# A nanobody against a cyanobacterial GCN5 family acetyltransferase

The surface this nanobody covers on its target, a GCN5 family acetyltransferase from Cyanophyceae, spans strands, helices and loops and mixes hydrophobic side chains with charged ones. All structures and binding outcomes here are computed predictions, not measurements.

Target: MQLRQANIDDIDFILSQERRDEYATFITLWSRDEHNKNITNPDKRYFIIENESGQPSGYVILSGLQSLNRSIELTRIVVTKPGSGYGKRVLPILIKMIFDEYKAHRLWLDVFEHNQRARYVYQTCGFKEEGVLREAVKQGDNYSSLVIMSILESEYYTANT

Starting nanobody: QVQLQESGGGLVQAGGSLRLSCAASGSSFPFYALGWYRQAPGKEREFVAAINPGGNTRYADSVKGRFTISRDNAKNTVYLQMNSLKPEDTAVYYCAVYLEGPLIDVYWGQGTQVTVSS

A model of the two together, with the target as the first chain:
Amino acid sequence: MQLRQANIDDIDFILSQERRDEYATFITLWSRDEHNKNITNPDKRYFIIENESGQPSGYVILSGLQSLNRSIELTRIVVTKPGSGYGKRVLPILIKMIFDEYKAHRLWLDVFEHNQRARYVYQTCGFKEEGVLREAVKQGDNYSSLVIMSILESEYYTANT
Amino acid sequence: QVQLQESGGGLVQAGGSLRLSCAASGSSFPFYALGWYRQAPGKEREFVAAINPGGNTRYADSVKGRFTISRDNAKNTVYLQMNSLKPEDTAVYYCAVYLEGPLIDVYWGQGTQVTVSS
Repeated sequence: MQLRQANIDDIDFILSQERRDEYATFITLWSRDEHNKNITNPDKRYFIIENESGQPSGYVILSGLQSLNRSIELTRIVVTKPGSGYGKRVLPILIKMIFDEYKAHRLWLDVFEHNQRARYVYQTCGFKEEGVLREAVKQGDNYSSLVIMSILESEYYTANT
Repeated sequence: QVQLQESGGGLVQAGGSLRLSCAASGSSFPFYALGWYRQAPGKEREFVAAINPGGNTRYADSVKGRFTISRDNAKNTVYLQMNSLKPEDTAVYYCAVYLEGPLIDVYWGQGTQVTVSS
């Protein structure tokens, strides 16, 4: 599989993936206009995930490409076949690109504190938990905390020597 | 570290009903978005139903009106009530929890077999 930089012609595919019935109960939907603005925003970068046959198999959004702190956020990864292992396979490829090509100092994400499976997945990819935004998100009648996780440049290159 | 355990599968005649259960471990169950998927022999795993923490539901078109997903947060359990079963509903049914971002993905249970005889 590989990552190809997306362009405006890919937005129909992106919209189709995030509007799937299985995601409709939890994914924050962006309009076509919002995606059009984001894909042309120099602080953001969209990628299409392509399988070995070159077919679209998901998409990625990064933010913070213009950060003077060289701090890039992993904003979203969506795969066409959830639970196929494809999402976990994309993470190492993306991490390598972010440090080797985009020269990031820091790659970071947030994740719900309760989501132990997601936290485990990110930990196996080298993310370390660095802090908690206490009760930052209202979900129904409950408040959820977000865990901030990151990989530093030095940690990436030490692990890959 | 959520553990998912499906139960309630079996053999049933066409037109019959089954109720699947999935017990989830941990105190975070009320916060999970949960779902059911199925895989027939030789086919890819497909979406069946999902339910979010607020109780909002979504269904695949092939099961709308016949299947109902529900949750009981006191029992850490999600259910799939399957009515008017057809031979084409024969599959292994998997309970799922969603990763919810930034990676949008799913983690499965072991599955339970449902067989609908004609």

Numbering runs sequentially along each chain, without an antibody scheme. Residues belong to the binder unless assigned to the target. Each design is made from, and compared with, the best so far, called the incumbent.

## CDR3 and its neighbours in CDR1

Problem: What follows from putting alanine in place of Gly101 and phenylalanine in place of Leu103, both in CDR3?

Solution: The pair is expected to reduce affinity greatly and is dropped. Both original residues hydrogen-bond through their backbones to target Tyr122, and Leu103 lies against target Ile77, Gly87 and Tyr122. The mutant has no reliable pose, so crowding by the larger side chains is only an inference.

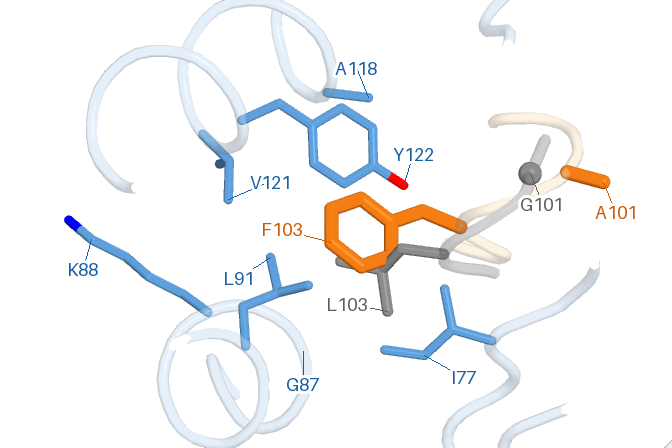
Phenylalanine in place of Leu103 and alanine in place of Gly101 near target Ile77 and Tyr122, with old side chains gray, new ones orange and target residues blue. Dashes in these pictures mark polar contacts in a single prediction; the description keeps to bonds found in a majority of the models.

Problem: How does a design fare with phenylalanine in place of Ser28, isoleucine in place of Tyr32 and phenylalanine in place of Pro102?

Solution: Expected affinity falls steeply, and the start remains the incumbent. Ser28 and Tyr32 of CDR1 touch target His114. Pro102 nestles against target Leu74, Leu109 and Tyr122 and forms a backbone hydrogen bond with target Ile77. Phenylalanine might disrupt that fit, but the mutant's placement is uncertain and no mutation is isolated.

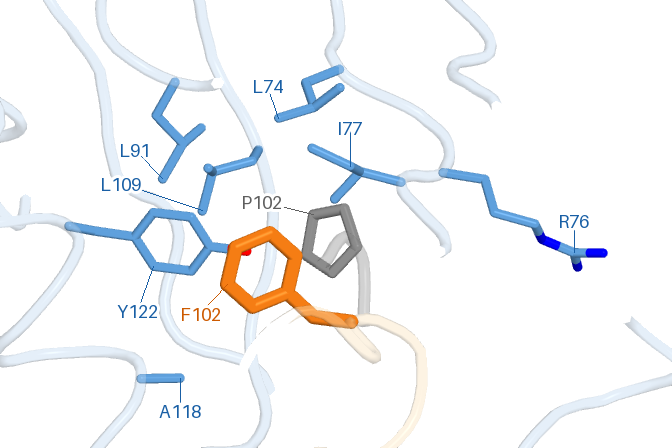
Phenylalanine in place of Pro102, near target Leu74, Leu109 and Tyr122.

## The base of CDR3 and the flanking loops

Problem: What does phenylalanine in place of Tyr98 do alone?

Solution: It is expected to leave affinity about the same and is not kept. Either ring rests on target Glu22 and Phe26, suggesting that the hydroxyl is dispensable. Hydrogen bonds from the backbones of residues 98 and 101 to target Asn115 and Tyr122 disappear, while Gln1 gains one to target Gln116.

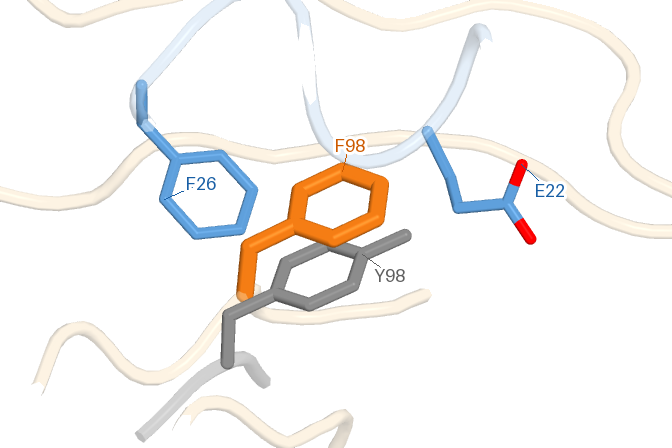
Phenylalanine in place of Tyr98, beside target Glu22 and Phe26.

Problem: What if phenylalanine in place of Tyr98 comes with leucine in place of Phe31 and lysine in place of Arg58?

Solution: This design is expected to enhance affinity and becomes the incumbent. In CDR2, Arg58 touched target Ala24 and Thr25, whereas Lys58 keeps the former and makes a salt bridge to target Asp21. Leu31 preserves the contacts with target His114 and Asn142, and Phe98 those with target Glu22 and Phe26. The new charge pair plausibly helps, though it is not tested alone.

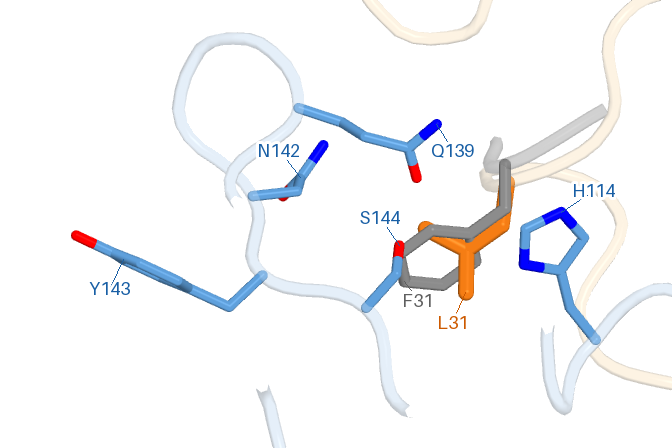
Leucine in place of Phe31, near target His114 and Asn142.

Problem: How does aspartate in place of Leu99 in CDR3 affect binding?

Solution: Enhanced affinity is expected, and the mutation is carried forward. Leucine lay against target Arg117 and Ala118; aspartate instead hydrogen-bonds to target Asn115. Tyr32 also gains a hydrogen bond to the backbone of target His114. A small acidic side chain probably suits this polar, positively charged patch better than a hydrocarbon does.

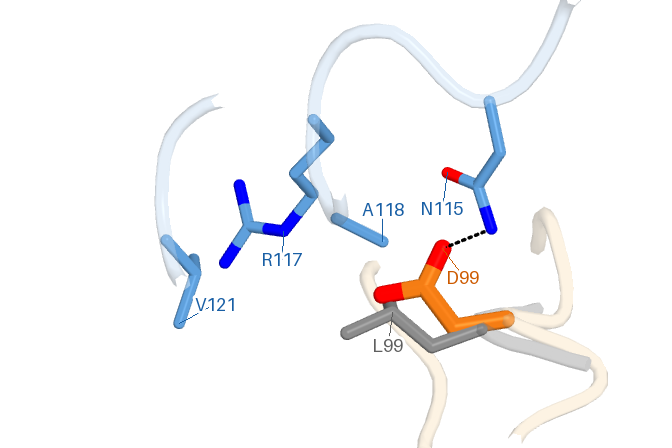
Aspartate in place of Leu99, near target Asn115, Arg117 and Ala118.

Problem: What comes of serine in place of Tyr32, tyrosine in place of Glu100 and glycine in place of Tyr107?

Solution: Together they are expected to reduce affinity, so the incumbent stays. Ser32 loses the hydrogen bond and most contact with target His114, and Gly107 scarcely reaches target Arg117, which Tyr107 lay against. Tyr100 meets target Phe26 and Phe112 as glutamate did. Lost packing at the shortened side chains is a likely cause.

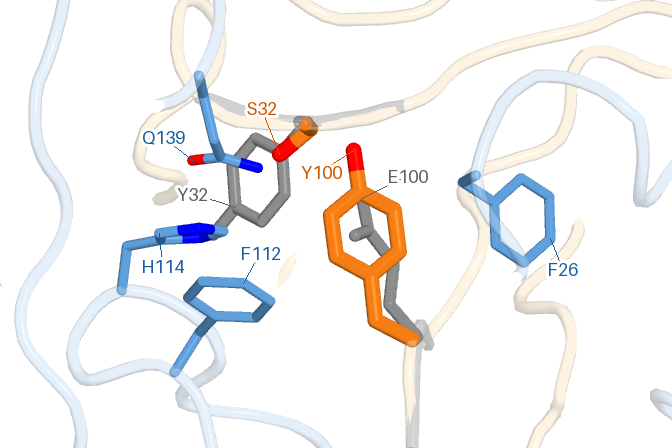
Tyrosine in place of Glu100 and serine in place of Tyr32, near target Phe26, Phe112 and His114.

Problem: What is the effect of phenylalanine in place of Leu31 with leucine in place of Tyr107?

Solution: The pair is expected to enhance affinity, giving a new incumbent. The restored Phe31 still touches target His114 and Asn142, and Leu107 takes over the contact with target Arg117. Residues 31 and 32 both lose hydrogen bonds to target His114, so the contacts do not explain the gain.

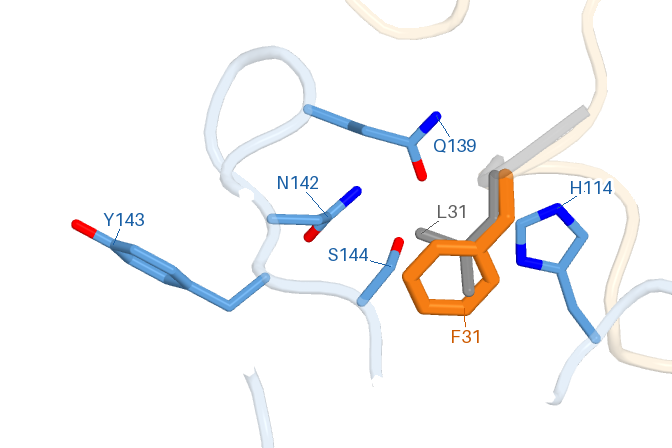
Phenylalanine in place of Leu31, near target His114 and Asn142.

Problem: How does the binder respond to leucine in place of Ala50, serine in place of Gly101 and leucine in place of Asp105?

Solution: A large reduction in affinity is expected, and none is retained. Ala50 in CDR2 and Gly101 only graze the target, while Asp105 hydrogen-bonds to the backbone of target Gly83. Leucine's side chain cannot make that bond, and serine may restrict a bend that glycine permits, but there is no dependable pose to check either idea.

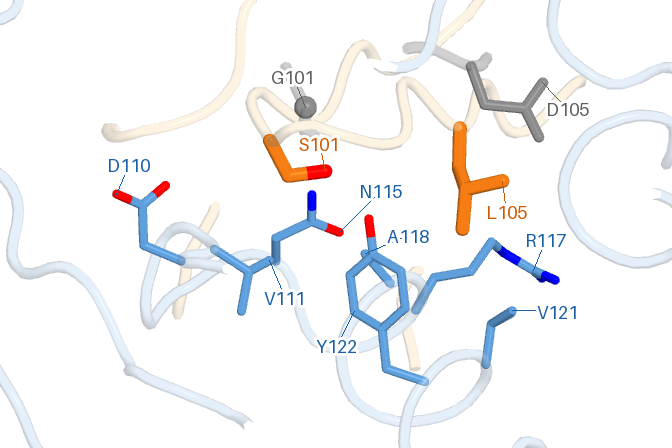
Leucine in place of Asp105 and serine in place of Gly101, with target Asp110, Val111 and Tyr122.

Problem: What does aspartate in place of Leu107 do at the end of CDR3?

Solution: It is expected to reduce affinity, so leucine stays. Aspartate keeps the contact with target Arg117 and adds a salt bridge, but Phe31 and Pro53 lose their contacts with target Asn142 and Gln139. Asp99 already pairs with that arginine in the incumbent, so a second acid may not repay the cost of shedding its water.

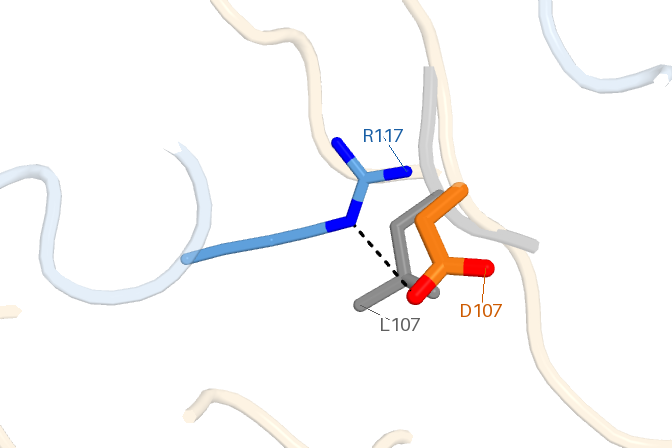
Aspartate in place of Leu107, beside target Arg117.

## CDR2 and the middle of CDR3

Problem: What happens with asparagine in place of Pro30, tyrosine in place of Phe98 and tryptophan in place of Pro102?

Solution: Predicted affinity drops sharply, and the design is set aside. Pro30 hardly reaches target Asn142, and tyrosine at 98 earlier performed much like phenylalanine. Suspicion therefore falls on tryptophan, which may not fit proline's space beside target Leu74, Leu109 and Tyr122, although no trustworthy pose confirms this.

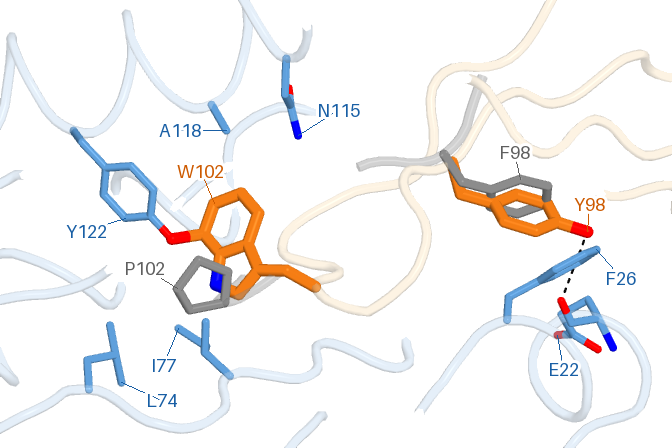
Tryptophan in place of Pro102 and tyrosine in place of Phe98, with target Phe26, Leu74 and Tyr122.

Problem: How do valine in place of Asn56, alanine in place of Lys58 and isoleucine in place of Phe98 compare with the incumbent?

Solution: They are expected to reduce affinity greatly and are discarded. Val56 gains contact with target Thr25, but Ala58 gives up the salt bridge to target Asp21, which now lies near the like charge of framework Asp61. Ile98 keeps target Phe26 but loses target Glu22. Poorer electrostatics and packing may both contribute.

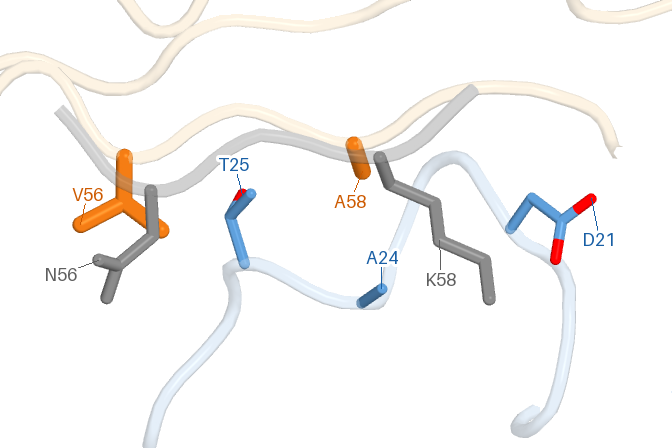
Alanine in place of Lys58 and valine in place of Asn56, near target Asp21, Ala24 and Thr25.

Problem: What about lysine in place of Pro53 in CDR2?

Solution: This mutation alone is expected to reduce affinity severely, so proline stays. Pro53 rests against target Gln139, whereas the mutant cannot be placed with confidence. The rigid ring may hold CDR2 in a shape that flexible, charged lysine does not support.

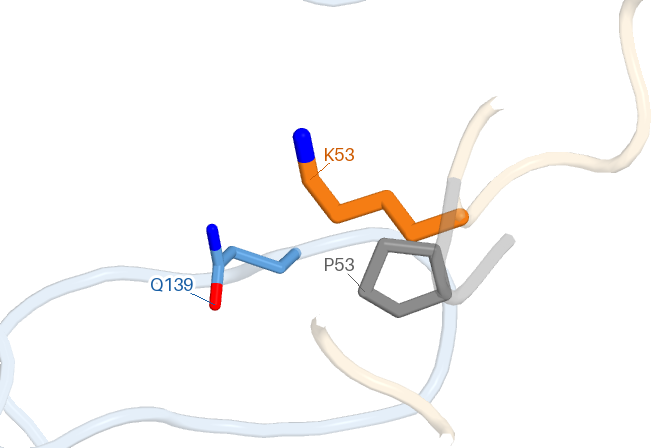
Lysine in place of Pro53, beside target Gln139.

Problem: Where do isoleucine in place of Pro102 and aspartate in place of Leu103 lead?

Solution: Much lower affinity is expected, and the incumbent holds. The original pair lies against target residues including Leu74, Ile77, Leu109 and Tyr122. No reliable pose emerges, but burying a charge there while removing proline's constraint is plausibly costly.

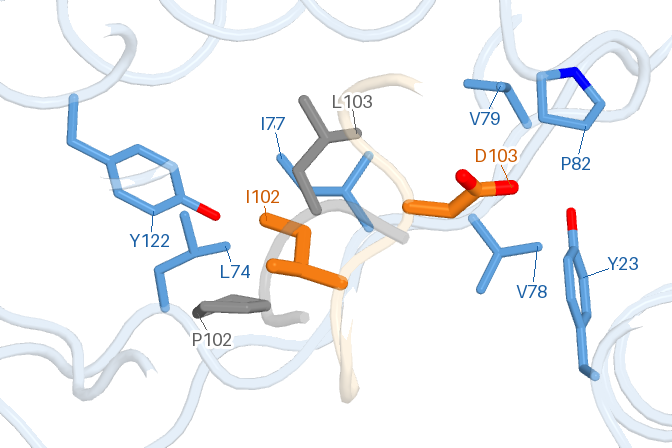
Aspartate in place of Leu103 and isoleucine in place of Pro102, laid onto the earlier design's pose near target Leu74, Ile77 and Tyr122.

Problem: How does leucine in place of Phe98 fare?

Solution: It is expected to reduce affinity greatly and is rejected. Phe98 lies against target Glu22 and Phe26; with leucine, the binding mode becomes uncertain. Since tyrosine and phenylalanine are about equivalent, the site seems to need a flat aromatic ring rather than hydrophobicity alone.

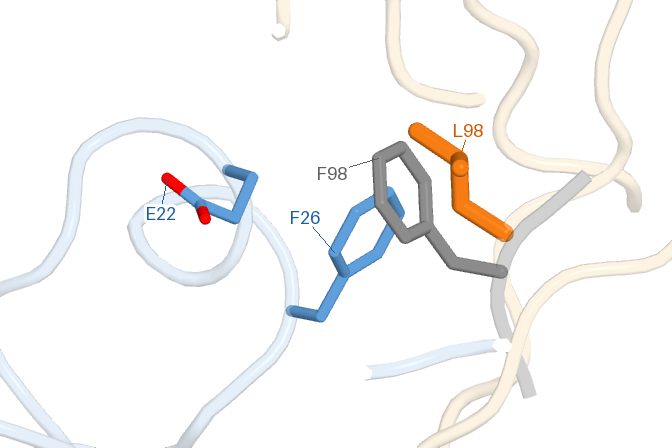
Leucine in place of Phe98, beside target Glu22 and Phe26.

Problem: What results from phenylalanine in place of Pro102 with valine in place of Leu107?

Solution: A steep loss of affinity is expected, and neither is kept. In the incumbent, Pro102 bonds to the backbone of target Ile77 and Leu107 touches target Arg117; the mutant has no convincing pose. Every design replacing Pro102 fares far worse, which implicates it, although it is never mutated alone.

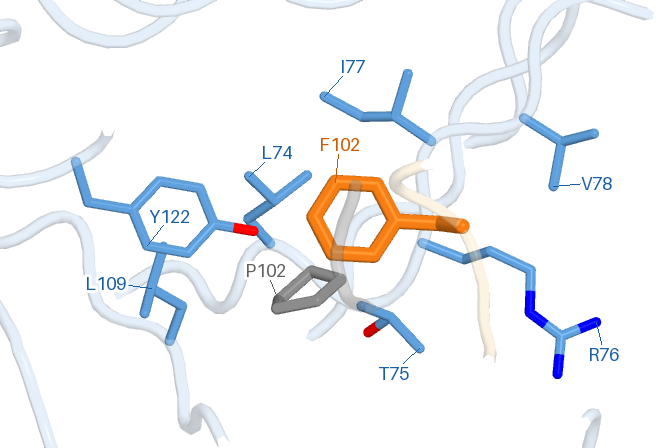
Phenylalanine in place of Pro102, laid onto the earlier design's pose near target Leu74, Ile77 and Tyr122.

## The whole interface

The best design carries lysine in place of Arg58, phenylalanine in place of Tyr98, aspartate in place of Leu99 and leucine in place of Tyr107. Its interface is confidently modelled, and its expected affinity is far above that of the start.

Final nanobody: QVQLQESGGGLVQAGGSLRLSCAASGSSFPFYALGWYRQAPGKEREFVAAINPGGNTKYADSVKGRFTISRDNAKNTVYLQMNSLKPEDTAVYYCAVFDEGPLIDVLWGQGTQVTVSS

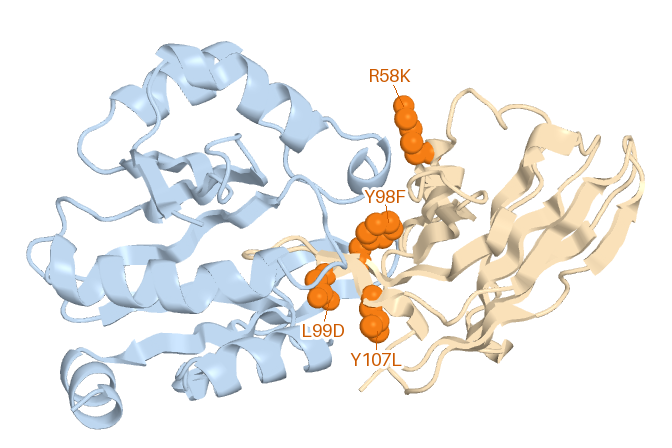
The final complex, with the target pale blue, the binder pale orange and side chains that differ from the start as orange spheres.

The predictions favor a hydrophobic CDR3 centre of Pro102, Leu103 and Ile104, with backbone hydrogen bonds to target Ile77 and Tyr122. Around it, they favor an aromatic ring at 98 against target Glu22 and Phe26, aspartate at 99 near target Asn115 and Arg117, proline at 53, and leucine over aspartate at 107. Support for Lys58 opposite target Asp21, and for keeping Phe31, Tyr32, Gly101 and Asp105, comes only from combined mutations. The predictions argue against bulk or charge at 101 to 103, an aliphatic residue at 98, lysine at 53 and a second acid beside target Arg117.